Researcher: The target is a carrier domain-containing protein from Methylogaea oryzae, with this sequence: MKEEILAKVAEYIINAGDLKLKPEEVTENLSLKDDLDLDSVGSLTAIMDLEEHYDIVVEDKQLLGLQTVGDVVALIESGLAAKS

The starting design is a nanobody: QVQLQESGGGLVQAGGSLRLTCALSERIRRFFALGWFRQPPGKEREFVASLIYRIDEPHYTDSVKGRFTISRDNAENTLYLQMNSLKTEDTAVYYCAASRSPNWDDPEEYAYWGQGTQVTVSS

Modelled complex:
């Protein structure tokens, strides 16, 4: 479950930033801005695509303070848990 | 059907202020960017300002920075453009627009447009 979510998050982050990385190179501890050079527009692109993929709703206030790939994974996990 | 309706245009003396309003028929969060464009007399439509709604990130063309402020009201599904220190060069029809594309300053990427509101700045 978590490993599958990380793989999807990595895929969408790579696509949103047009990054030259393999999905397995995207680990939870990587900084979206500093390690992946993903700006706020790229981060939002990835999250909106993930919302659609998982059919979840991320609250706008939850977008504040996202720093790492792991933060995005946690956000998706929280959204899935709320669906039940 | 997405509908956008501008209001608040009019005639104002140079140095004056106007506030434009755009009412949207759908929830704003469905859009990546909301924008204001303008078409001066005899010229092409040009970018003025945009808001990447969900992260509240504004962008402005250089000629309006410090004078215009884009903002929103989530409860009313409304986008605003506060225009201060108006110049005769700001005379144009102002359009609000909505996009699901991250290309926030390209009018070709905006799929939904209002009908426009005239702003005339007299010297």
């Amino acid at each position: 479950m978590k490993e599958e979510i990380l793989a999807k998050v990595a895929e969408y982050i790579i696509n949103a930033g047009d990054l030259k990385l393999k999905p397995e190179e995207v680990t939870e501890n990587l900084s979206l801005k500093d390690d992946l050079d993903l700006d706020s527009v790229g981060s939002l692109t990835a999250i909106m695509d993930l919302e659609e993929h998982y059919d979840i709703v991320v609250e706008d206030k939850q977008l504040l303070g996202l720093q790492t790939v792991g933060d995005v994974v946690a956000l998706i996990e929280s959204g899935l848990a709320a669906k039940s | 059907q997405v509908q956008l309706q501008e209001s608040g245009g009019g005639l104002v003396q140079a140095g004056g202020s106007l506030r434009l309003t755009c009412a949207l028929s759908e929830r704003i969060r469905r859009f990546f960017a909301l924008g204001w464009f303008r078409q001066p007399p005899g010229k092409e439509r040009e970018f003025v300002a945009s808001l990447i709604y969900r992260i509240d990130e504004p962008h402005y063309t250089d000629s309006v920075k410090g004078r215009f402020t884009i903002s929103r009201d989530n409860a009313e599904n409304t986008l605003y453009l506060q225009m201060n220190s108006l110049k005769t060069e700001d005379t144009a029809v102002y359009y609000c627009a909505a996009s699901r594309s991250p290309n926030w300053d390209d009018p070709e990427e905006y799929a939904y447009w209002g009908q426009g509101t005239q702003v005339t700045v007299s010297s």

How does it sit?

Modeller: On a mostly helical patch. Numbering each chain sequentially, Phe32 in the binder's CDR1 loop rests against target Val41, Leu44, Thr45 and Met48, while Arg29 forms a salt bridge with target Glu51. In CDR2, Arg54 pairs with target Glu51 and Asp60, hydrogen-bonds to the Val58 backbone, and lies along Leu44, Met48, Asp60 and Leu63. Binder Ile55 meets target Ser40 and Leu44, and binder Glu57 hydrogen-bonds to that serine. All structures and binding effects here are predictions, not experimental findings.

Researcher: What does F32L+R54V do to the binder's ring beside target Val41 and its salt bridges to Glu51 and Asp60?

Modeller: The mutant is a poorer predicted binder, so the starting design remains the parent, the best so far. No reliable pose emerges, perhaps because both ring packing and charge pairing are removed.

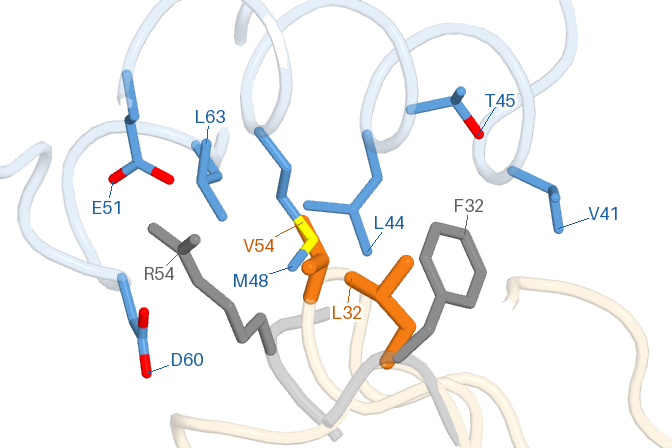
R54V and F32L are laid onto the parent's pose near target Val41, Met48, Glu51 and Asp60, with old side chains gray, new ones orange and target residues blue. In every panel, a dashed line is a polar contact in that particular model; a bond that most other predictions lack is treated as absent in the text.

Researcher: And F32L+I55R, changing that ring and the isoleucine against target Ser40 and Leu44?

Modeller: Predicted affinity is lower, and the placement is uncertain. A charged arginine may fit badly beside target Leu44, though its effect cannot be separated from losing the ring.

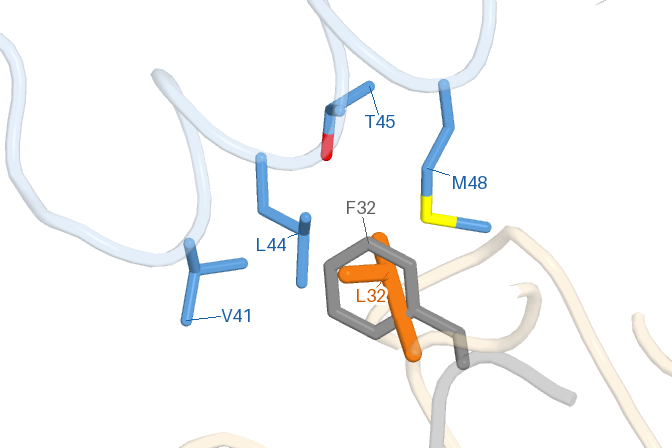
F32L is shown with target Val41, Leu44, Thr45 and Met48.

Researcher: Binder Arg29 pairs with target Glu51, and Ile52 grazes target Val41 and Leu44. What about R29Y+I52V?

Modeller: The modelled interface deteriorates, leaving no dependable pose. Tyrosine cannot form the salt bridge and valine has less reach; either could matter.

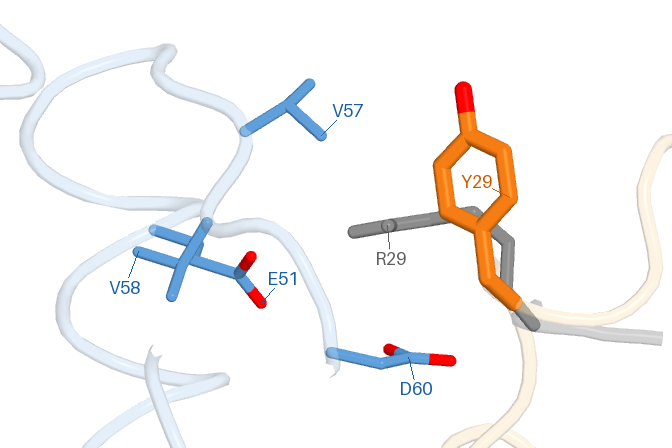
R29Y appears near target Glu51, Val57, Val58 and Asp60.

Researcher: R30S+F31L changes CDR1 residues without steady target contacts. What happens?

Modeller: Predicted affinity is higher, and this mutant becomes the parent. Both new residues brush target Met48, while binder Ile55 loses its packing against target Ser40. Such light contacts explain little; smaller side chains may let the loop settle more easily.

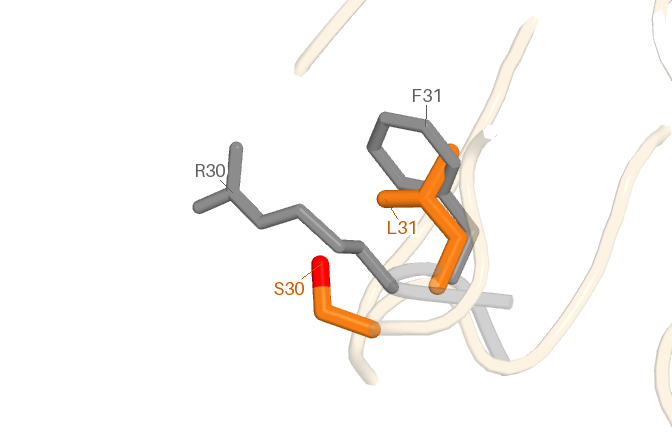
F31L and R30S are shown with no target residue close enough to draw.

Researcher: What of R54I+P102L, replacing the bridging arginine and a CDR3 proline that skims target Val41 and Thr45?

Modeller: It is a far poorer predicted binder, with no trustworthy placement. Isoleucine cannot pair with the target's acids, and losing proline may also loosen CDR3.

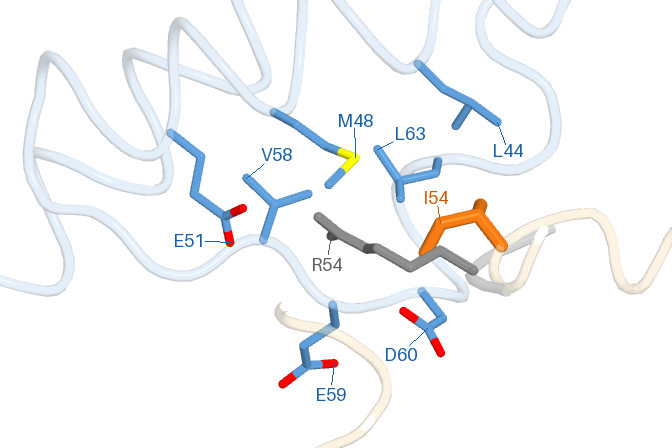
R54I is shown among target Leu44, Met48, Glu51 and Asp60.

Researcher: Neither binder Asp56 nor Ser99 consistently touches the target. How does D56V+S99G fare?

Modeller: Predicted affinity is essentially unchanged, and the parent stays. The new residues make no steady contact either, which may be why.

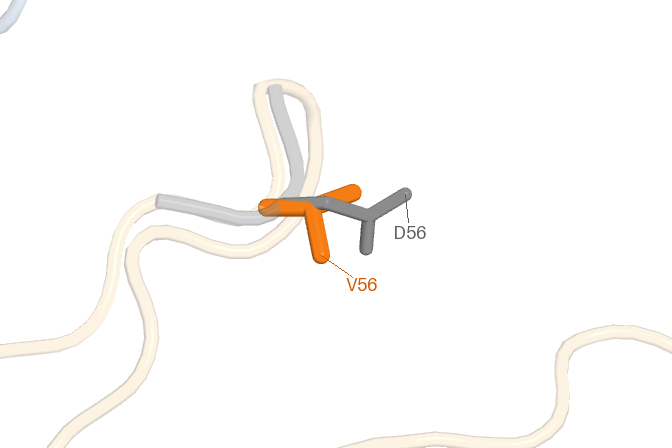
D56V appears with no target residue in drawing range.

Researcher: L31F+R54Y restores phenylalanine where leucine brushes target Met48, and replaces the arginine linking target Glu51 and Asp60. The result?

Modeller: The modelled interface deteriorates sharply, and the new contacts are uncertain. Tyrosine can pack and hydrogen-bond, but probably cannot stand in for a positive charge.

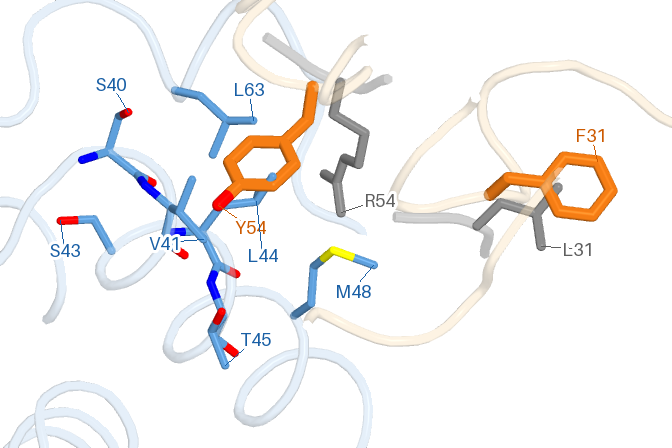
R54Y and L31F are laid onto the parent's pose near target Ser40, Val41, Leu44 and Met48.

Researcher: And I52L+R54Y, combining that arginine mutation with a change to binder Ile52, now resting on target Val41?

Modeller: Predicted affinity is much lower, without a settled pose. The shared R54Y is the natural suspect, although neither mutant isolates it.

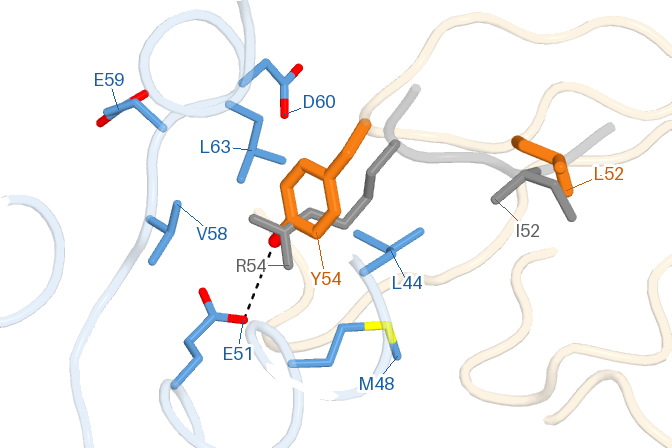
R54Y and I52L are shown with target Leu44, Glu51, Asp60 and Leu63.

Researcher: What about R54H+P102T, at the arginine between the target's acids and the proline lightly touching target Val41 and Thr45?

Modeller: This is a much poorer predicted binder that cannot be placed reliably. Histidine is shorter and mostly neutral, so it is unlikely to bridge those acids.

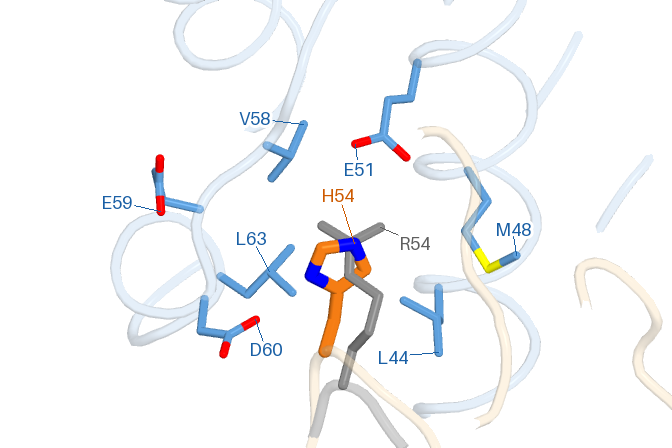
R54H appears beside target Glu51, Val58 and Asp60.

Researcher: In this parent, binder Arg29 and Arg54 both form salt bridges with target Asp60. What does R29V+R54D do?

Modeller: Predicted affinity is far lower, and no clear pose remains. Both positive charges go, and the new aspartate probably repels target Glu51 and Asp60.

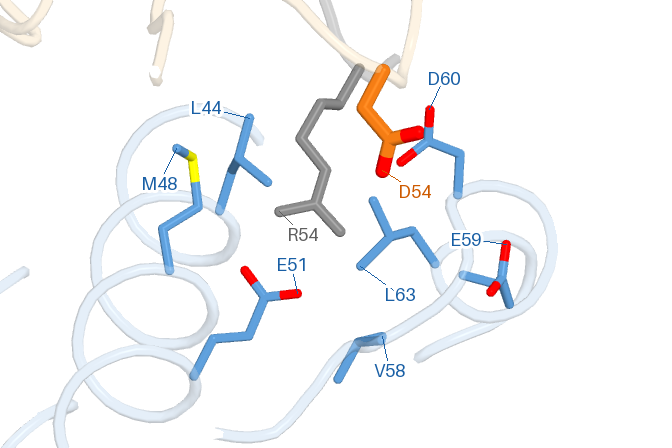
R54D is laid onto the parent's pose near target Met48, Glu51 and Asp60.

Researcher: Binder Tyr53 has no steady contact, and Trp104 just reaches target Val41. How about Y53W+W104Y?

Modeller: The modelled interface improves, and both mutations carry forward. Tyr104 now nestles against target Val41, while Trp53 makes no lasting contact. The smaller ring at 104 may fit better, though Trp53 could contribute indirectly.

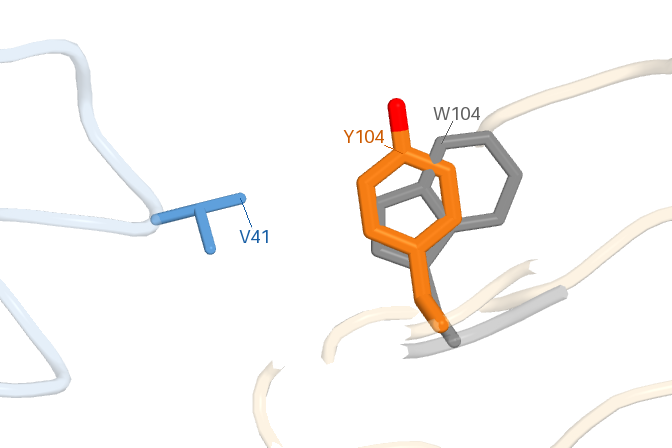
W104Y is shown beside target Val41.

Researcher: F32Y+Y104F adds a hydroxyl to one ring and removes it from another, both packed against target Val41. What follows?

Modeller: A far poorer predicted binder. Tyr32 hydrogen-bonds to target Thr45 and the Val41 backbone while keeping most of its packing, and binder Arg54 regains target Leu44, but Phe104 has no steady contact. The new hydrogen bonds may not repay the cost of burying a hydroxyl and losing CDR3 packing.

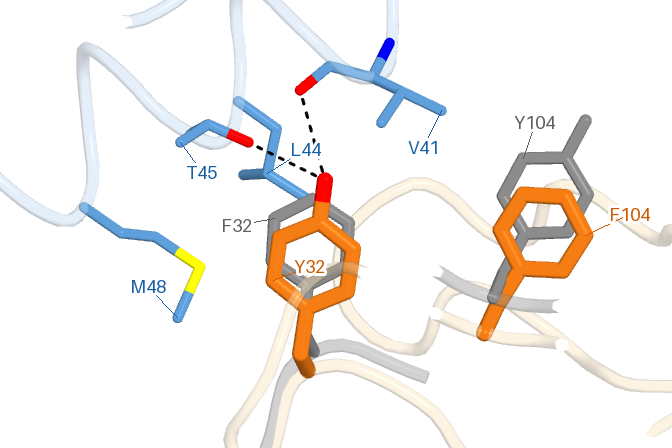
F32Y and Y104F appear with target Val41, Leu44, Thr45 and Met48.

Researcher: Binder Arg29 now only grazes target Met48, while Arg54 retains its salt bridges. What does R29D+R54Q give?

Modeller: Much lower predicted affinity and an unresolved pose. Glutamine offers hydrogen bonds without charge, and aspartate probably suits this acidic surface poorly.

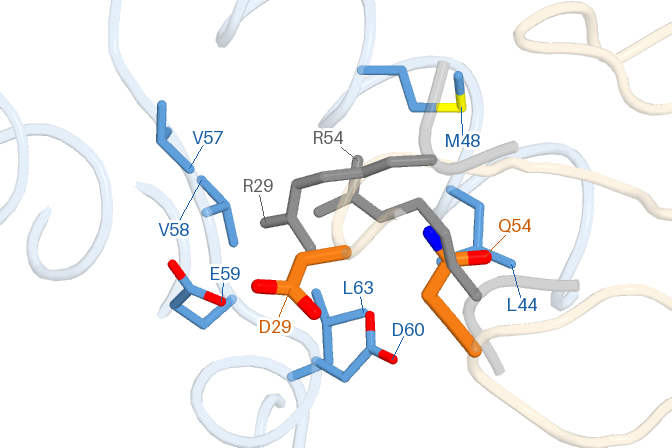
R54Q and R29D are shown near target Met48, Val58, Glu59 and Asp60.

Researcher: And I55L+P102V, where the isoleucine now leans on target Leu63 and the proline skims target Val41 and Thr45?

Modeller: The modelled interface deteriorates greatly. Leu55 packs against target Ser40 and Leu44, Val102 against target Val41 and Thr45, and Arg54 against target Leu44. However, binder Phe32 loses target Thr45, and binder Ile52 and Tyr104 both lose target Val41. The new packing seems to displace more useful contacts.

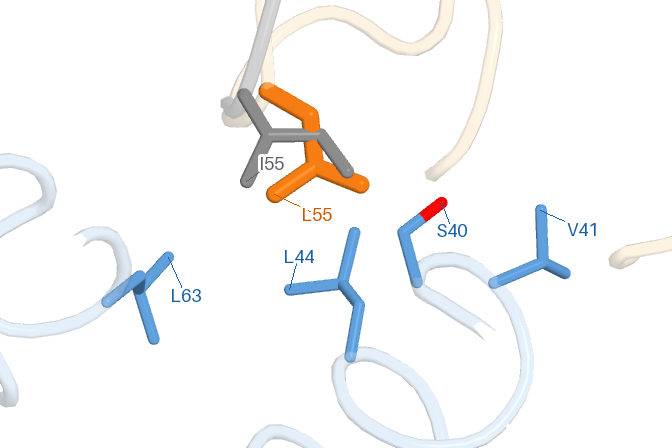
I55L appears among target Ser40, Val41, Leu44 and Leu63.

Researcher: R29K+F32L changes the arginine grazing target Met48 and the ring covering target Val41, Leu44, Thr45 and Met48. How does it compare?

Modeller: Predicted affinity is lower. Lys29 has no stable contact, and Leu32 only brushes target Val41, Leu44 and Thr45, although binder Arg54 picks up Leu44. Leucine probably fills the ring's space incompletely.

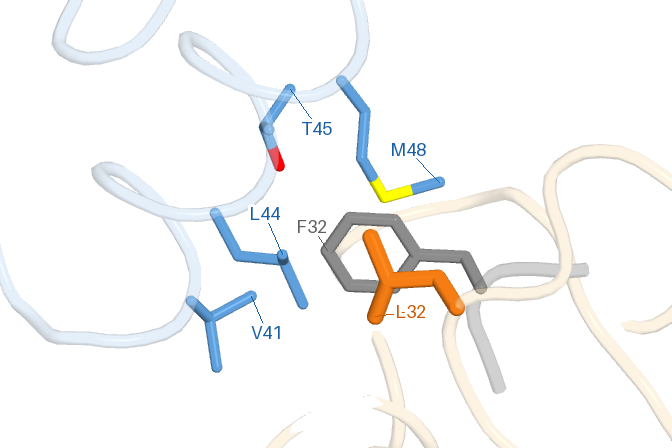
F32L is drawn with target Val41, Leu44, Thr45 and Met48.

Researcher: What about F32H+R54K, at that same ring and the arginine joining the target's acids and Val58 backbone?

Modeller: The mutant is a far poorer predicted binder, with no convincing pose. Lysine keeps the charge but lacks arginine's broad hydrogen-bonding group, and histidine is more polar than phenylalanine. Either could be responsible.

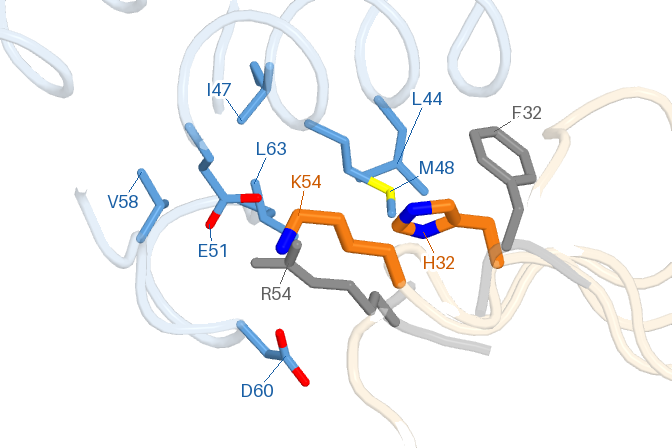
R54K and F32H are laid onto the parent's pose near target Leu44, Met48, Glu51 and Asp60.

Researcher: And F32N+I55Q, at the residues against target Met48 and Leu63 respectively?

Modeller: Predicted affinity is far lower, and the binder's position is unclear. Polar amides are probably poor partners for this largely hydrophobic surface.

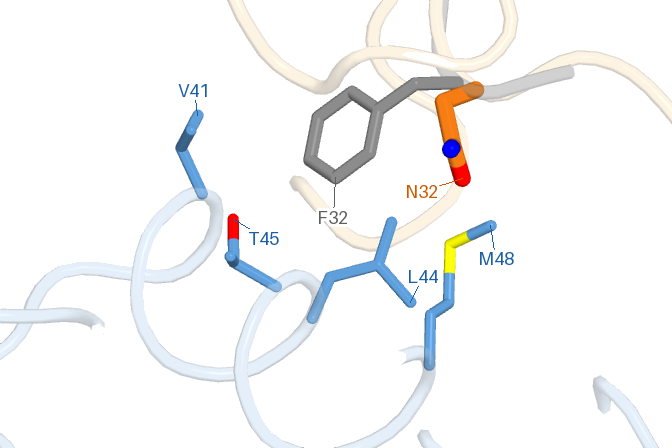
F32N appears with target Val41, Leu44, Thr45 and Met48.

Researcher: Binder Ser30 lightly touches target Met48, as Pro102 does target Val41 and Thr45. What does S30N+P102T do?

Modeller: The modelled interface deteriorates. Asn30 still grazes target Met48, and binder Arg54 gains target Leu44. Thr102 packs against target Thr45 while binder Phe32 loses that contact, possibly an unfavorable exchange.

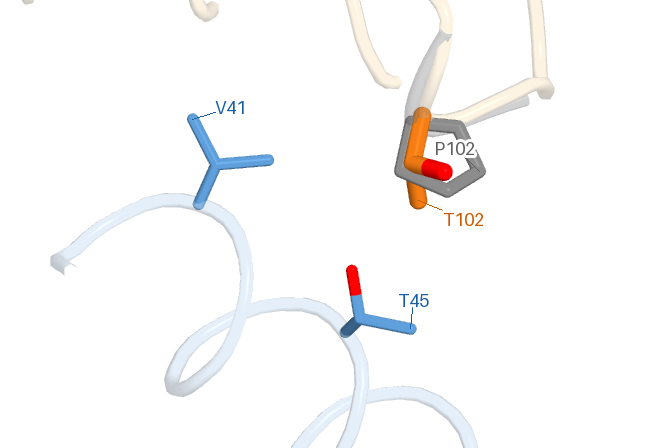
P102T is shown beside target Val41 and Thr45.

Researcher: What about D56V+E109A, replacing binder acids that have no steady target contact?

Modeller: This is a better predicted binder and becomes the parent. Neither new residue makes steady contact, so contacts do not explain it. Less negative charge may ease repulsion from the acidic target, but D56V made no clear difference alongside S99G, and neither mutation is isolated.

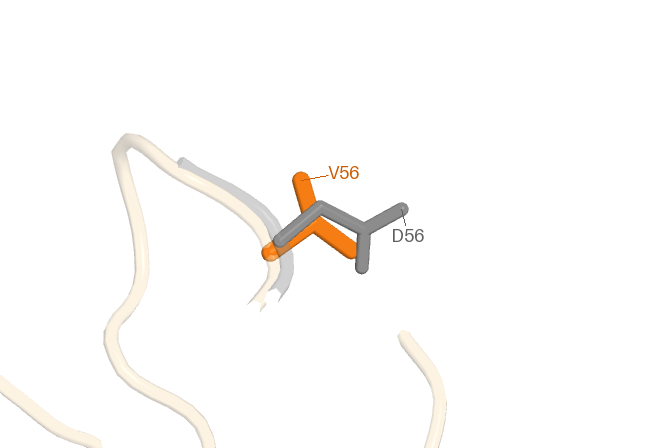
D56V is shown with no target residue near enough to draw.

Researcher: Which design is best overall?

Modeller: The one carrying R30S+F31L+Y53W+D56V+W104Y+E109A. It is a far better predicted binder than the start, with a confidently modelled interface. Its sequence is: QVQLQESGGGLVQAGGSLRLTCALSERIRSLFALGWFRQPPGKEREFVASLIWRIVEPHYTDSVKGRFTISRDNAENTLYLQMNSLKTEDTAVYYCAASRSPNYDDPEAYAYWGQGTQVTVSS

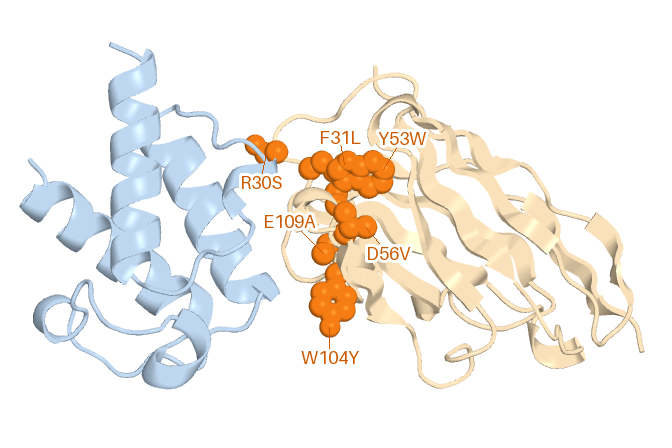
The whole final complex shows the target in pale blue, the binder in pale orange and side chains differing from the start as orange spheres.

Researcher: What does this target want from a binder?

Modeller: The predictions favor phenylalanine at binder position 32, covering target Val41, Leu44, Thr45 and Met48, and arginine at 54, engaging target Glu51, Asp60, Leu63 and the Val58 backbone. Around them, binder Ile52 and Tyr104 pack against target Val41, binder Ile55 spans target Ser40, Leu44 and Leu63, and binder Glu57 hydrogen-bonds to target Ser40.

The predicted gains come around that core, in mutants with smaller residues at 30 and 31, exchanged aromatics at 53 and 104, and fewer acids outside the contact patch. The predictions disfavor replacing binder Arg54, making position 32 smaller or more polar, and altering Arg29, Ile52, Ile55 or Pro102, even where new contacts appear. Because the mutations come in pairs, each single-position preference remains an inference.